# Designing a minibinder against a MaoC-like protein

The target is a MaoC-like domain-containing protein from Pseudomonadota.

Target sequence: MSDVLARLQADKGVTHHSDWLTVDQAMINRFADATMDWQHIHVDPERARETRFGGTIAHGFLVLSLLSHLEEKTTAARLPDIKIGVNYGFDRVRFVSPVKAGSRIRSVSTLRSVKEKNPRHFEQTQDICVEIEGQDKPAVVATWVTQFFV

Starting minibinder, 69 residues long: GLYYSKKVIDLYLEYAKKSKDFSYDEFMEFFDAAGNFDDDERDDAIVLGIRLQTAKEEGKLDKDYFKRQ

The two are predicted to dock like this:
Amino acid sequence: MSDVLARLQADKGVTHHSDWLTVDQAMINRFADATMDWQHIHVDPERARETRFGGTIAHGFLVLSLLSHLEEKTTAARLPDIKIGVNYGFDRVRFVSPVKAGSRIRSVSTLRSVKEKNPRHFEQTQDICVEIEGQDKPAVVATWVTQFFV
Amino acid sequence: GLYYSKKVIDLYLEYAKKSKDFSYDEFMEFFDAAGNFDDDERDDAIVLGIRLQTAKEEGKLDKDYFKRQ
């Protein structure tokens, strides 16, 4: 077992959490523009106020796309020698609760498994909970598969 | 009520009778070995397991943890 693999295997089951990140209306609007998803529940505060959400909410995909940023410090701590990380997919994603504009979120994650596919080429699977500050129900529950080269 | 299903909580409590100390990997192996859970219950187990591991790392996990929740 390589030294990198041994270090990763030792991190299995240890939780890591990100700093809190504010998901504000400006961020939501930029994501709407990028994805062409201008539904009023995301971009029109007056109309969204009258929905069951009581205001605008982030796109589920915006929250999911923020994982690369939220997990940045965890990745650096786990893989200080990483050269390239690649988003490979998800075994499962569930959007559990909406994230209202202005809410703070963070990721809390643990390494479920890791394997060496080829020399210096690893695949890891992470269990992730994206929490919303002040709420018991998470925004997202996901199992994220990434590949990386060292 | 509780975010987690009663079934998942009950499985954790069963696990806790057999284990000296919480381990996320060991809990998920115990959960998987039980084999009776749907995908939504597995999602609940992941969230519960992550939060229990975090509580352990912060020195807050003990036998009375759920009484305080």

The site spans several strands of the target and their neighboring loops. The strands present nonpolar V108, I128, C129 and V141 alongside polar T110 and charged R92, R94, R112, D127 and E131, while the loops contribute K12 to T15 and D136 to P138. The starting binder meets this surface mainly with helix 3, joined by Y24 of helix 2 and the loop residue Y3.

All structures and outcomes here are model predictions, not experimental results. Each variant is built on, and compared with, the best design so far, called the working design.

## 1. Q53→F

Predicted affinity decreases sharply with Q53→F in helix 3. The glutamine rests against target G13 and T15, whereas the phenylalanine variant cannot be placed reliably. A rigid aromatic ring may fit poorly against this loop.

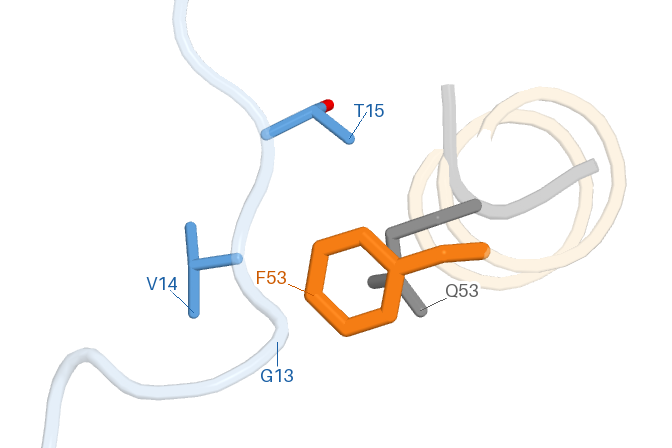
Q53→F laid onto the earlier design's pose, with the old side chain gray, the new one orange and target G13, V14 and T15 blue. Here and below, any dashes link polar atoms that lie close in one sampled model; the text counts only contacts that most of the models share.

## 2. I50→V

The replacement I50→V in helix 3 ranks lower. Isoleucine reaches target V108, D127 and I128, but valine, one carbon smaller, keeps only V108. Binder Q53 also loses target G13, and binder T54 moves its hydrogen bond from target T15 to H17. The larger side chain probably fills the space better and steadies the helix.

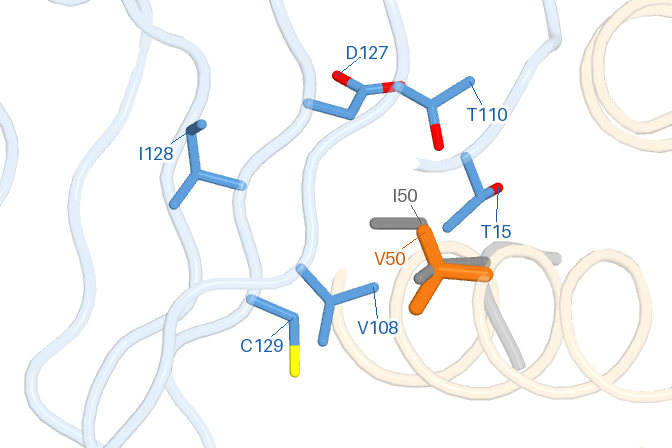
I50→V beside target V108, D127 and I128.

## 3. E57→V

Farther along helix 3, E57→V is computed to be strongly unfavorable. Glutamate touches target V14 and hydrogen-bonds to the backbone and side chain of T15. Valine's side chain cannot form such bonds, which may explain why no dependable binding mode emerges.

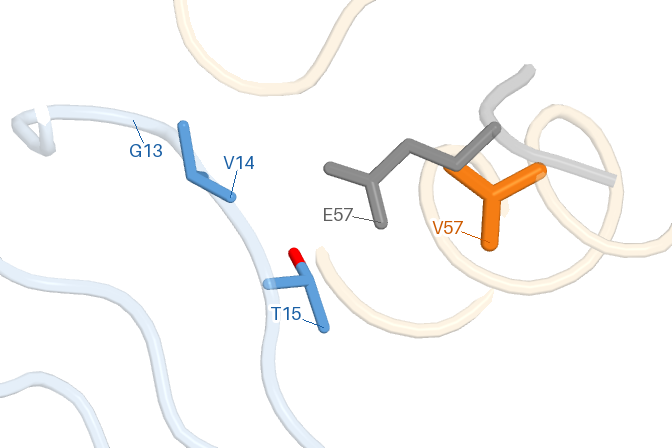
E57→V near target G13, V14 and T15.

## 4. D43→E

Predicted affinity is lower with D43→E in helix 3. Aspartate forms a salt bridge with target R92 and lies against V141; with glutamate, the binder's placement becomes uncertain. Since the charge is unchanged, side-chain length seems to matter.

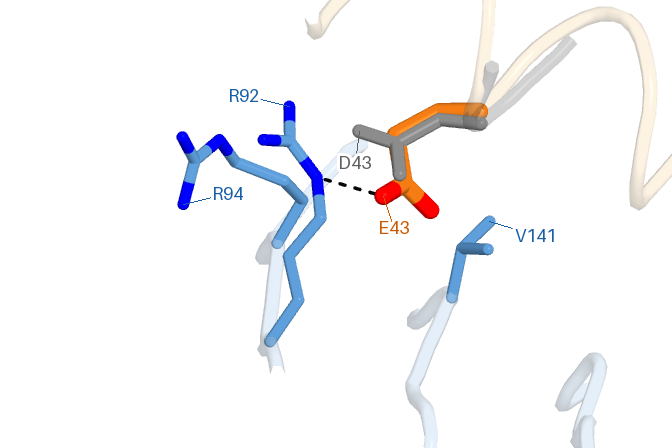
D43→E with target R92, R94 and V141.

## 5. E57→Y

The variant E57→Y ranks far lower. No convincing arrangement succeeds the one in which glutamate bonds to target T15. Tyrosine can hydrogen-bond too, but its hydroxyl sits beyond a bulky ring, probably out of position for this loop.

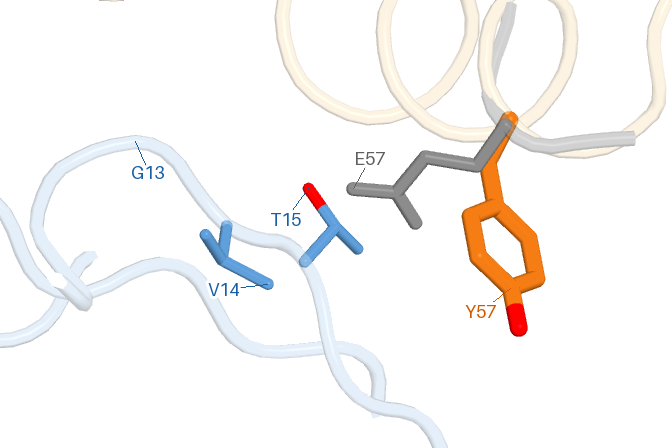
E57→Y alongside target G13, V14 and T15.

## 6. T54→I

With T54→I in helix 3, predicted affinity decreases greatly. Threonine hydrogen-bonds to target T15, while the isoleucine variant has no well-defined position on the target. Both residues are β-branched, so the missing hydroxyl or the added bulk is the likely cause.

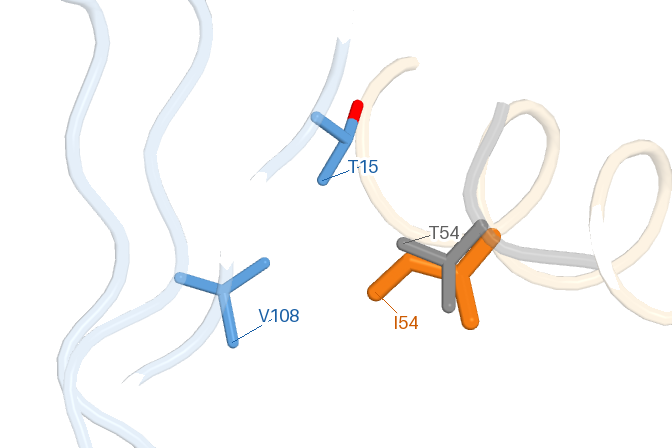
T54→I next to target T15 and V108.

## 7. Q53→E

Predicted affinity is much lower for Q53→E. Glutamate has nearly the shape of the glutamine that meets target G13 and T15, yet the modelled complex becomes unreliable. Together with variant 1, this suggests that the spot suits a neutral polar group of moderate size.

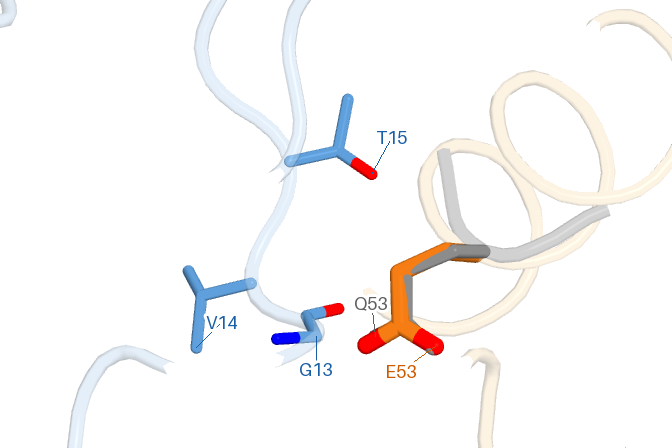
Q53→E beside target G13, V14 and T15.

## 8. D43→Q

The replacement D43→Q is computed to be highly unfavorable. A neutral amide cannot reproduce the salt bridge to target R92, and no trustworthy placement is found. Glutamine fares worse than the similarly sized glutamate, suggesting that charge matters as well as length.

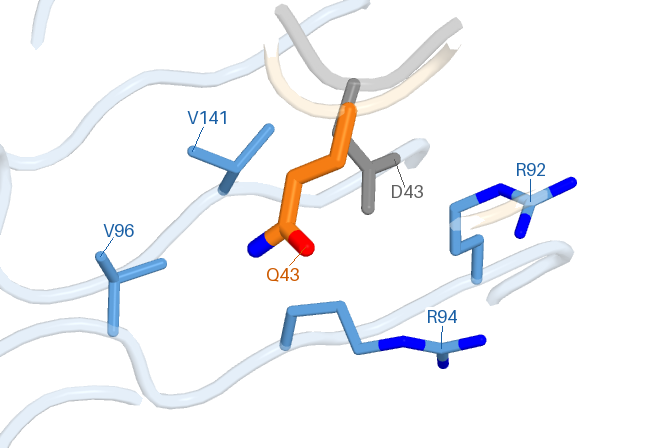
D43→Q among target R92, R94, V96 and V141.

## 9. R51→N

The helix 3 variant R51→N ranks much lower. Arginine pairs with target E131 and hydrogen-bonds to the backbone of D136; with asparagine, the binding mode is unresolved. The short, neutral side chain presumably lacks the necessary reach and charge. The starting sequence remains the working design.

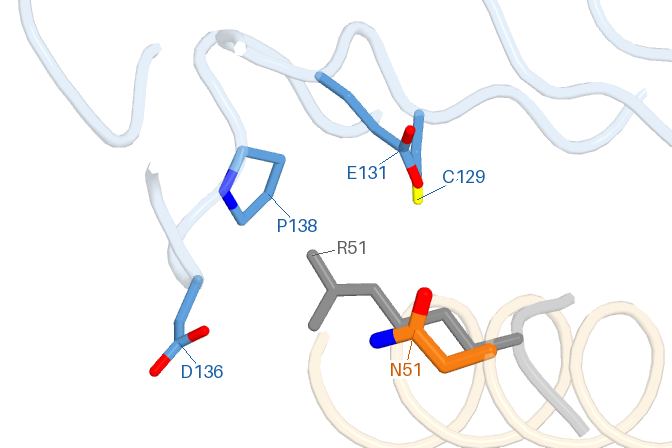
R51→N with target C129, E131, D136 and P138.

## 10. E29→D

Predicted affinity increases with E29→D in helix 2. Glutamate has no lasting contact with the target, but aspartate forms a salt bridge with target R112, and binder D25 and D32 gain bridges to the same arginine. The shorter acid may let this face of the helix settle around the positive charge. D29 enters the working design.

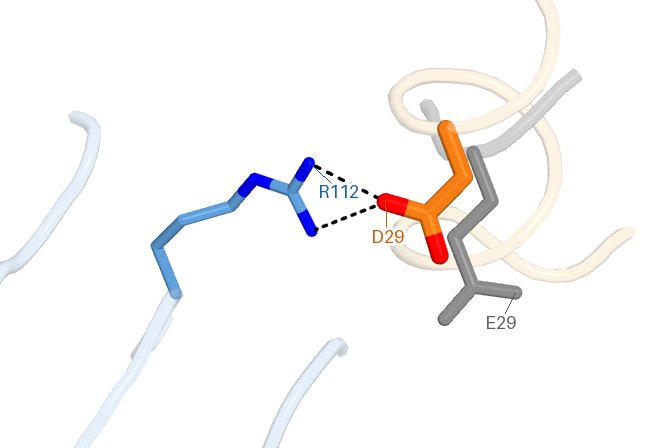
E29→D and target R112.

## 11. M28→L

Predicted affinity is essentially unchanged by M28→L in helix 2. Methionine only grazes target R112, and leucine lies more fully against it. The added contact brings no evident benefit, so M28 stays.

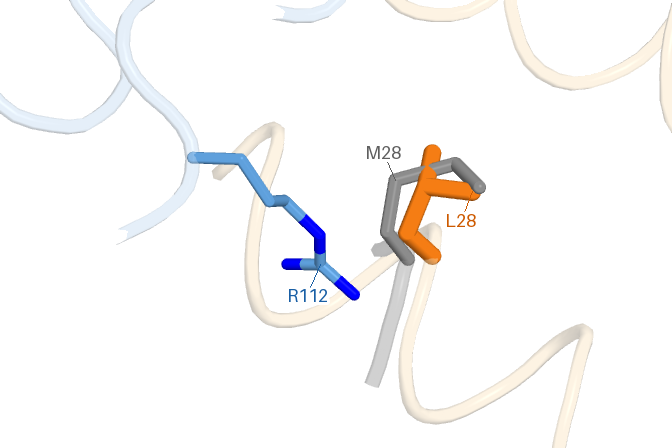
M28→L next to target R112.

## 12. D25→I

The variant D25→I, also in helix 2, ranks about level with the working design. Aspartate touches target K12 and pairs with R112, while isoleucine rests against K12, G13 and R112. New packing may offset the lost salt bridge. The replacement is not kept.

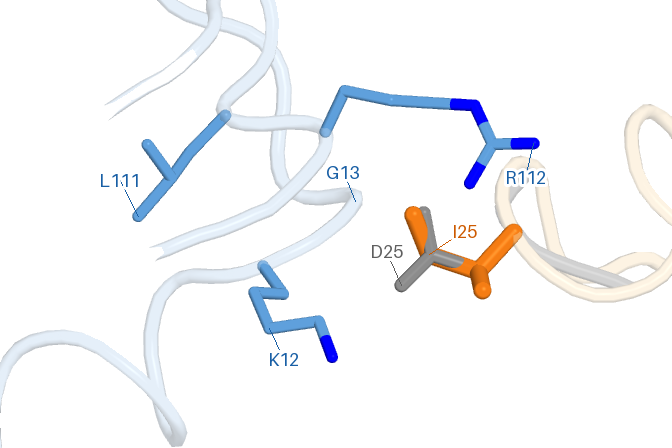
D25→I near target K12, G13, L111 and R112.

## 13. D25→Y

D25→Y is computed to be roughly neutral and is not adopted. Tyrosine retains the contact with target K12 but gives up the salt bridge to R112. A negative charge at binder position 25 again appears dispensable.

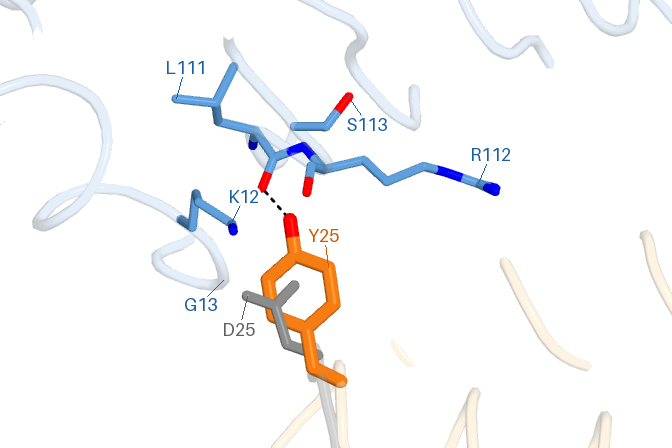
D25→Y with target K12, G13 and L111 to S113.

## 14. I46→E

Predicted affinity decreases steeply for I46→E in helix 3. Isoleucine sits against target D127 and V141, and the glutamate variant finds no credible fit. Burying a carboxylate between a valine and another acid probably costs both desolvation and charge repulsion.

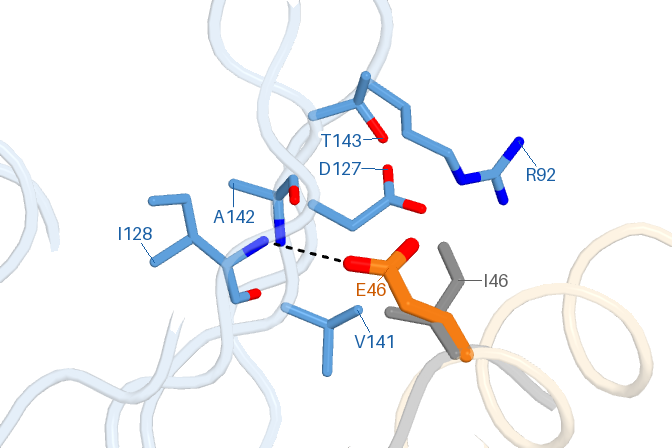
I46→E amid target R92, D127, I128 and V141 to T143.

## 15. D25→N

The variant D25→N ranks higher. Aspartate's contact with target K12 and its salt bridge to R112 give way to hydrogen bonds with R112 from the asparagine's backbone and side chain, although binder Y24 loses touch with target G13. With binder D29 and D32 already supplying charge, a neutral hydrogen-bonding partner may hold the arginine with less crowding of acids. N25 joins D29 in the working design.

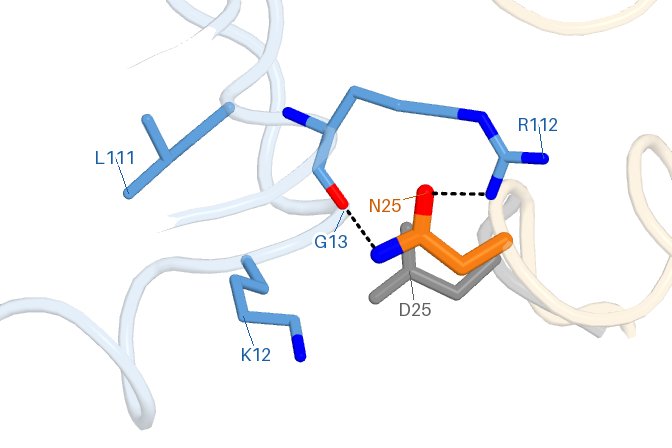
D25→N beside target K12, G13, L111 and R112.

## 16. V47→F

Predicted affinity is lower with V47→F in helix 3. Valine contacts target C129, and phenylalanine extends to D136, K137 and P138 as well. The contacts alone do not explain the decline, though the ring may crowd that loop.

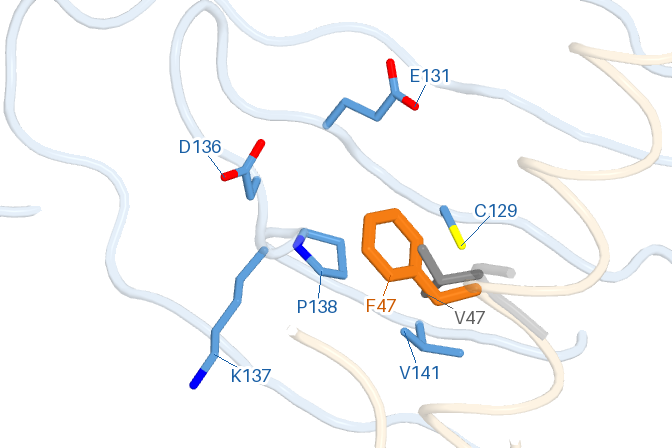
V47→F near target C129 and D136 to P138.

## 17. Y24→F

In helix 2, Y24→F is computed to be very unfavorable. The ring still lies against target T110 and D127, but the hydrogen bond to D127 disappears. Binder N25 and D29 also lose their bonds to target R112, so the tyrosine hydroxyl seems to help position the whole helix.

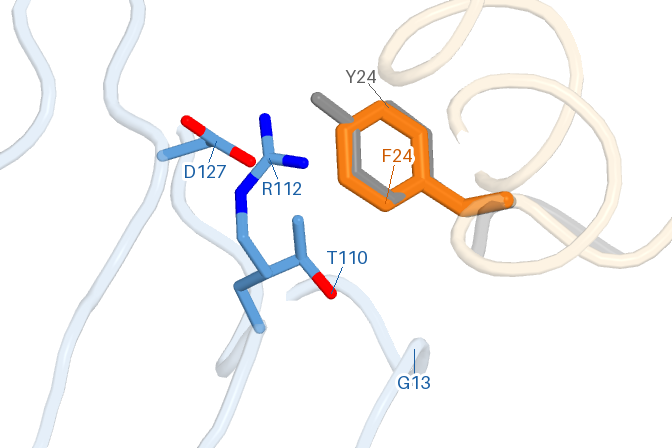
Y24→F with target G13, T110, R112 and D127.

## 18. Y3→D

The loop replacement Y3→D leaves predicted affinity about the same. Tyrosine covers target D136, K137 and P138, whereas aspartate merely brushes D136 and K137; binder I50 meanwhile gains contact with target T110. Either the loop packing contributes little or the gain compensates. Y3 is retained.

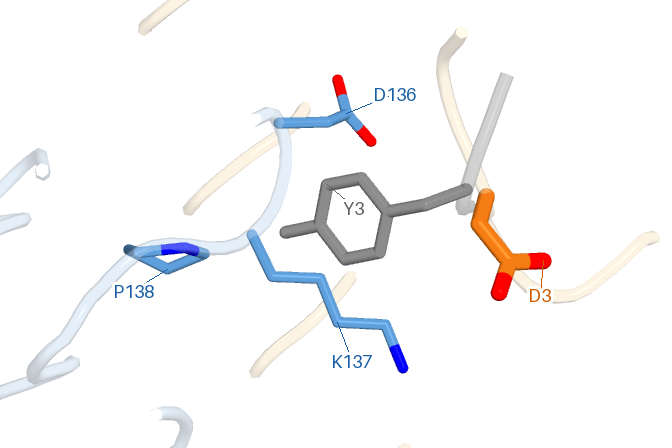
Y3→D alongside target D136, K137 and P138.

## 19. E57→Q

Predicted affinity is higher with E57→Q. Glutamine keeps the contact with target V14 and the hydrogen bonds to T15, though it packs less against T15, and binder Y24 regains target G13. An amide can donate as well as accept hydrogen bonds and is easier to desolvate than a carboxylate, which may suit this uncharged stretch. Q57 is carried forward.

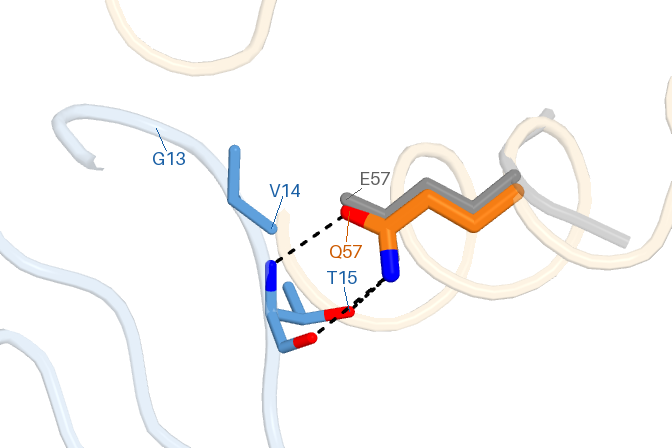
E57→Q next to target G13, V14 and T15.

## The final design and what the target favors

The best design overall is D25→N + E29→D + E57→Q. It ranks far higher than the start, and its interface is predicted with confidence.

Final sequence: GLYYSKKVIDLYLEYAKKSKDFSYNEFMDFFDAAGNFDDDERDDAIVLGIRLQTAKQEGKLDKDYFKRQ

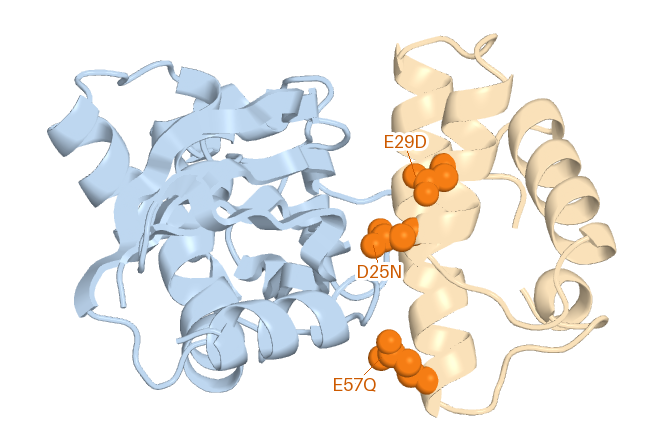
The final complex, with the target pale blue, the binder pale orange and side chains that differ from the start as orange spheres.

The predictions favor a nonpolar center on binder helix 3, where I46, V47 and I50 cover the target strands around V108, C129 and V141. Closely fitted polar residues surround it: a short acid at position 43 for target R92, a long cation at 51 for target E131 and D136, and neutral Q53, T54 and Q57 along the target's G13 to T15 loop.

On binder helix 2, they favor a tyrosine at 24 whose hydroxyl reaches target D127, with an amide at 25 and a short acid at 29 joining D32 around target R112. Binder positions 3 and 28 tolerate the replacements tried.

The changes to avoid, according to the predictions, are an acid at binder position 46 or 53, an aromatic ring at 47, 53 or 57, a longer side chain at 43, a shorter one at 50 or 51, and the loss of hydrogen-bonding groups at 24, 54 or 57.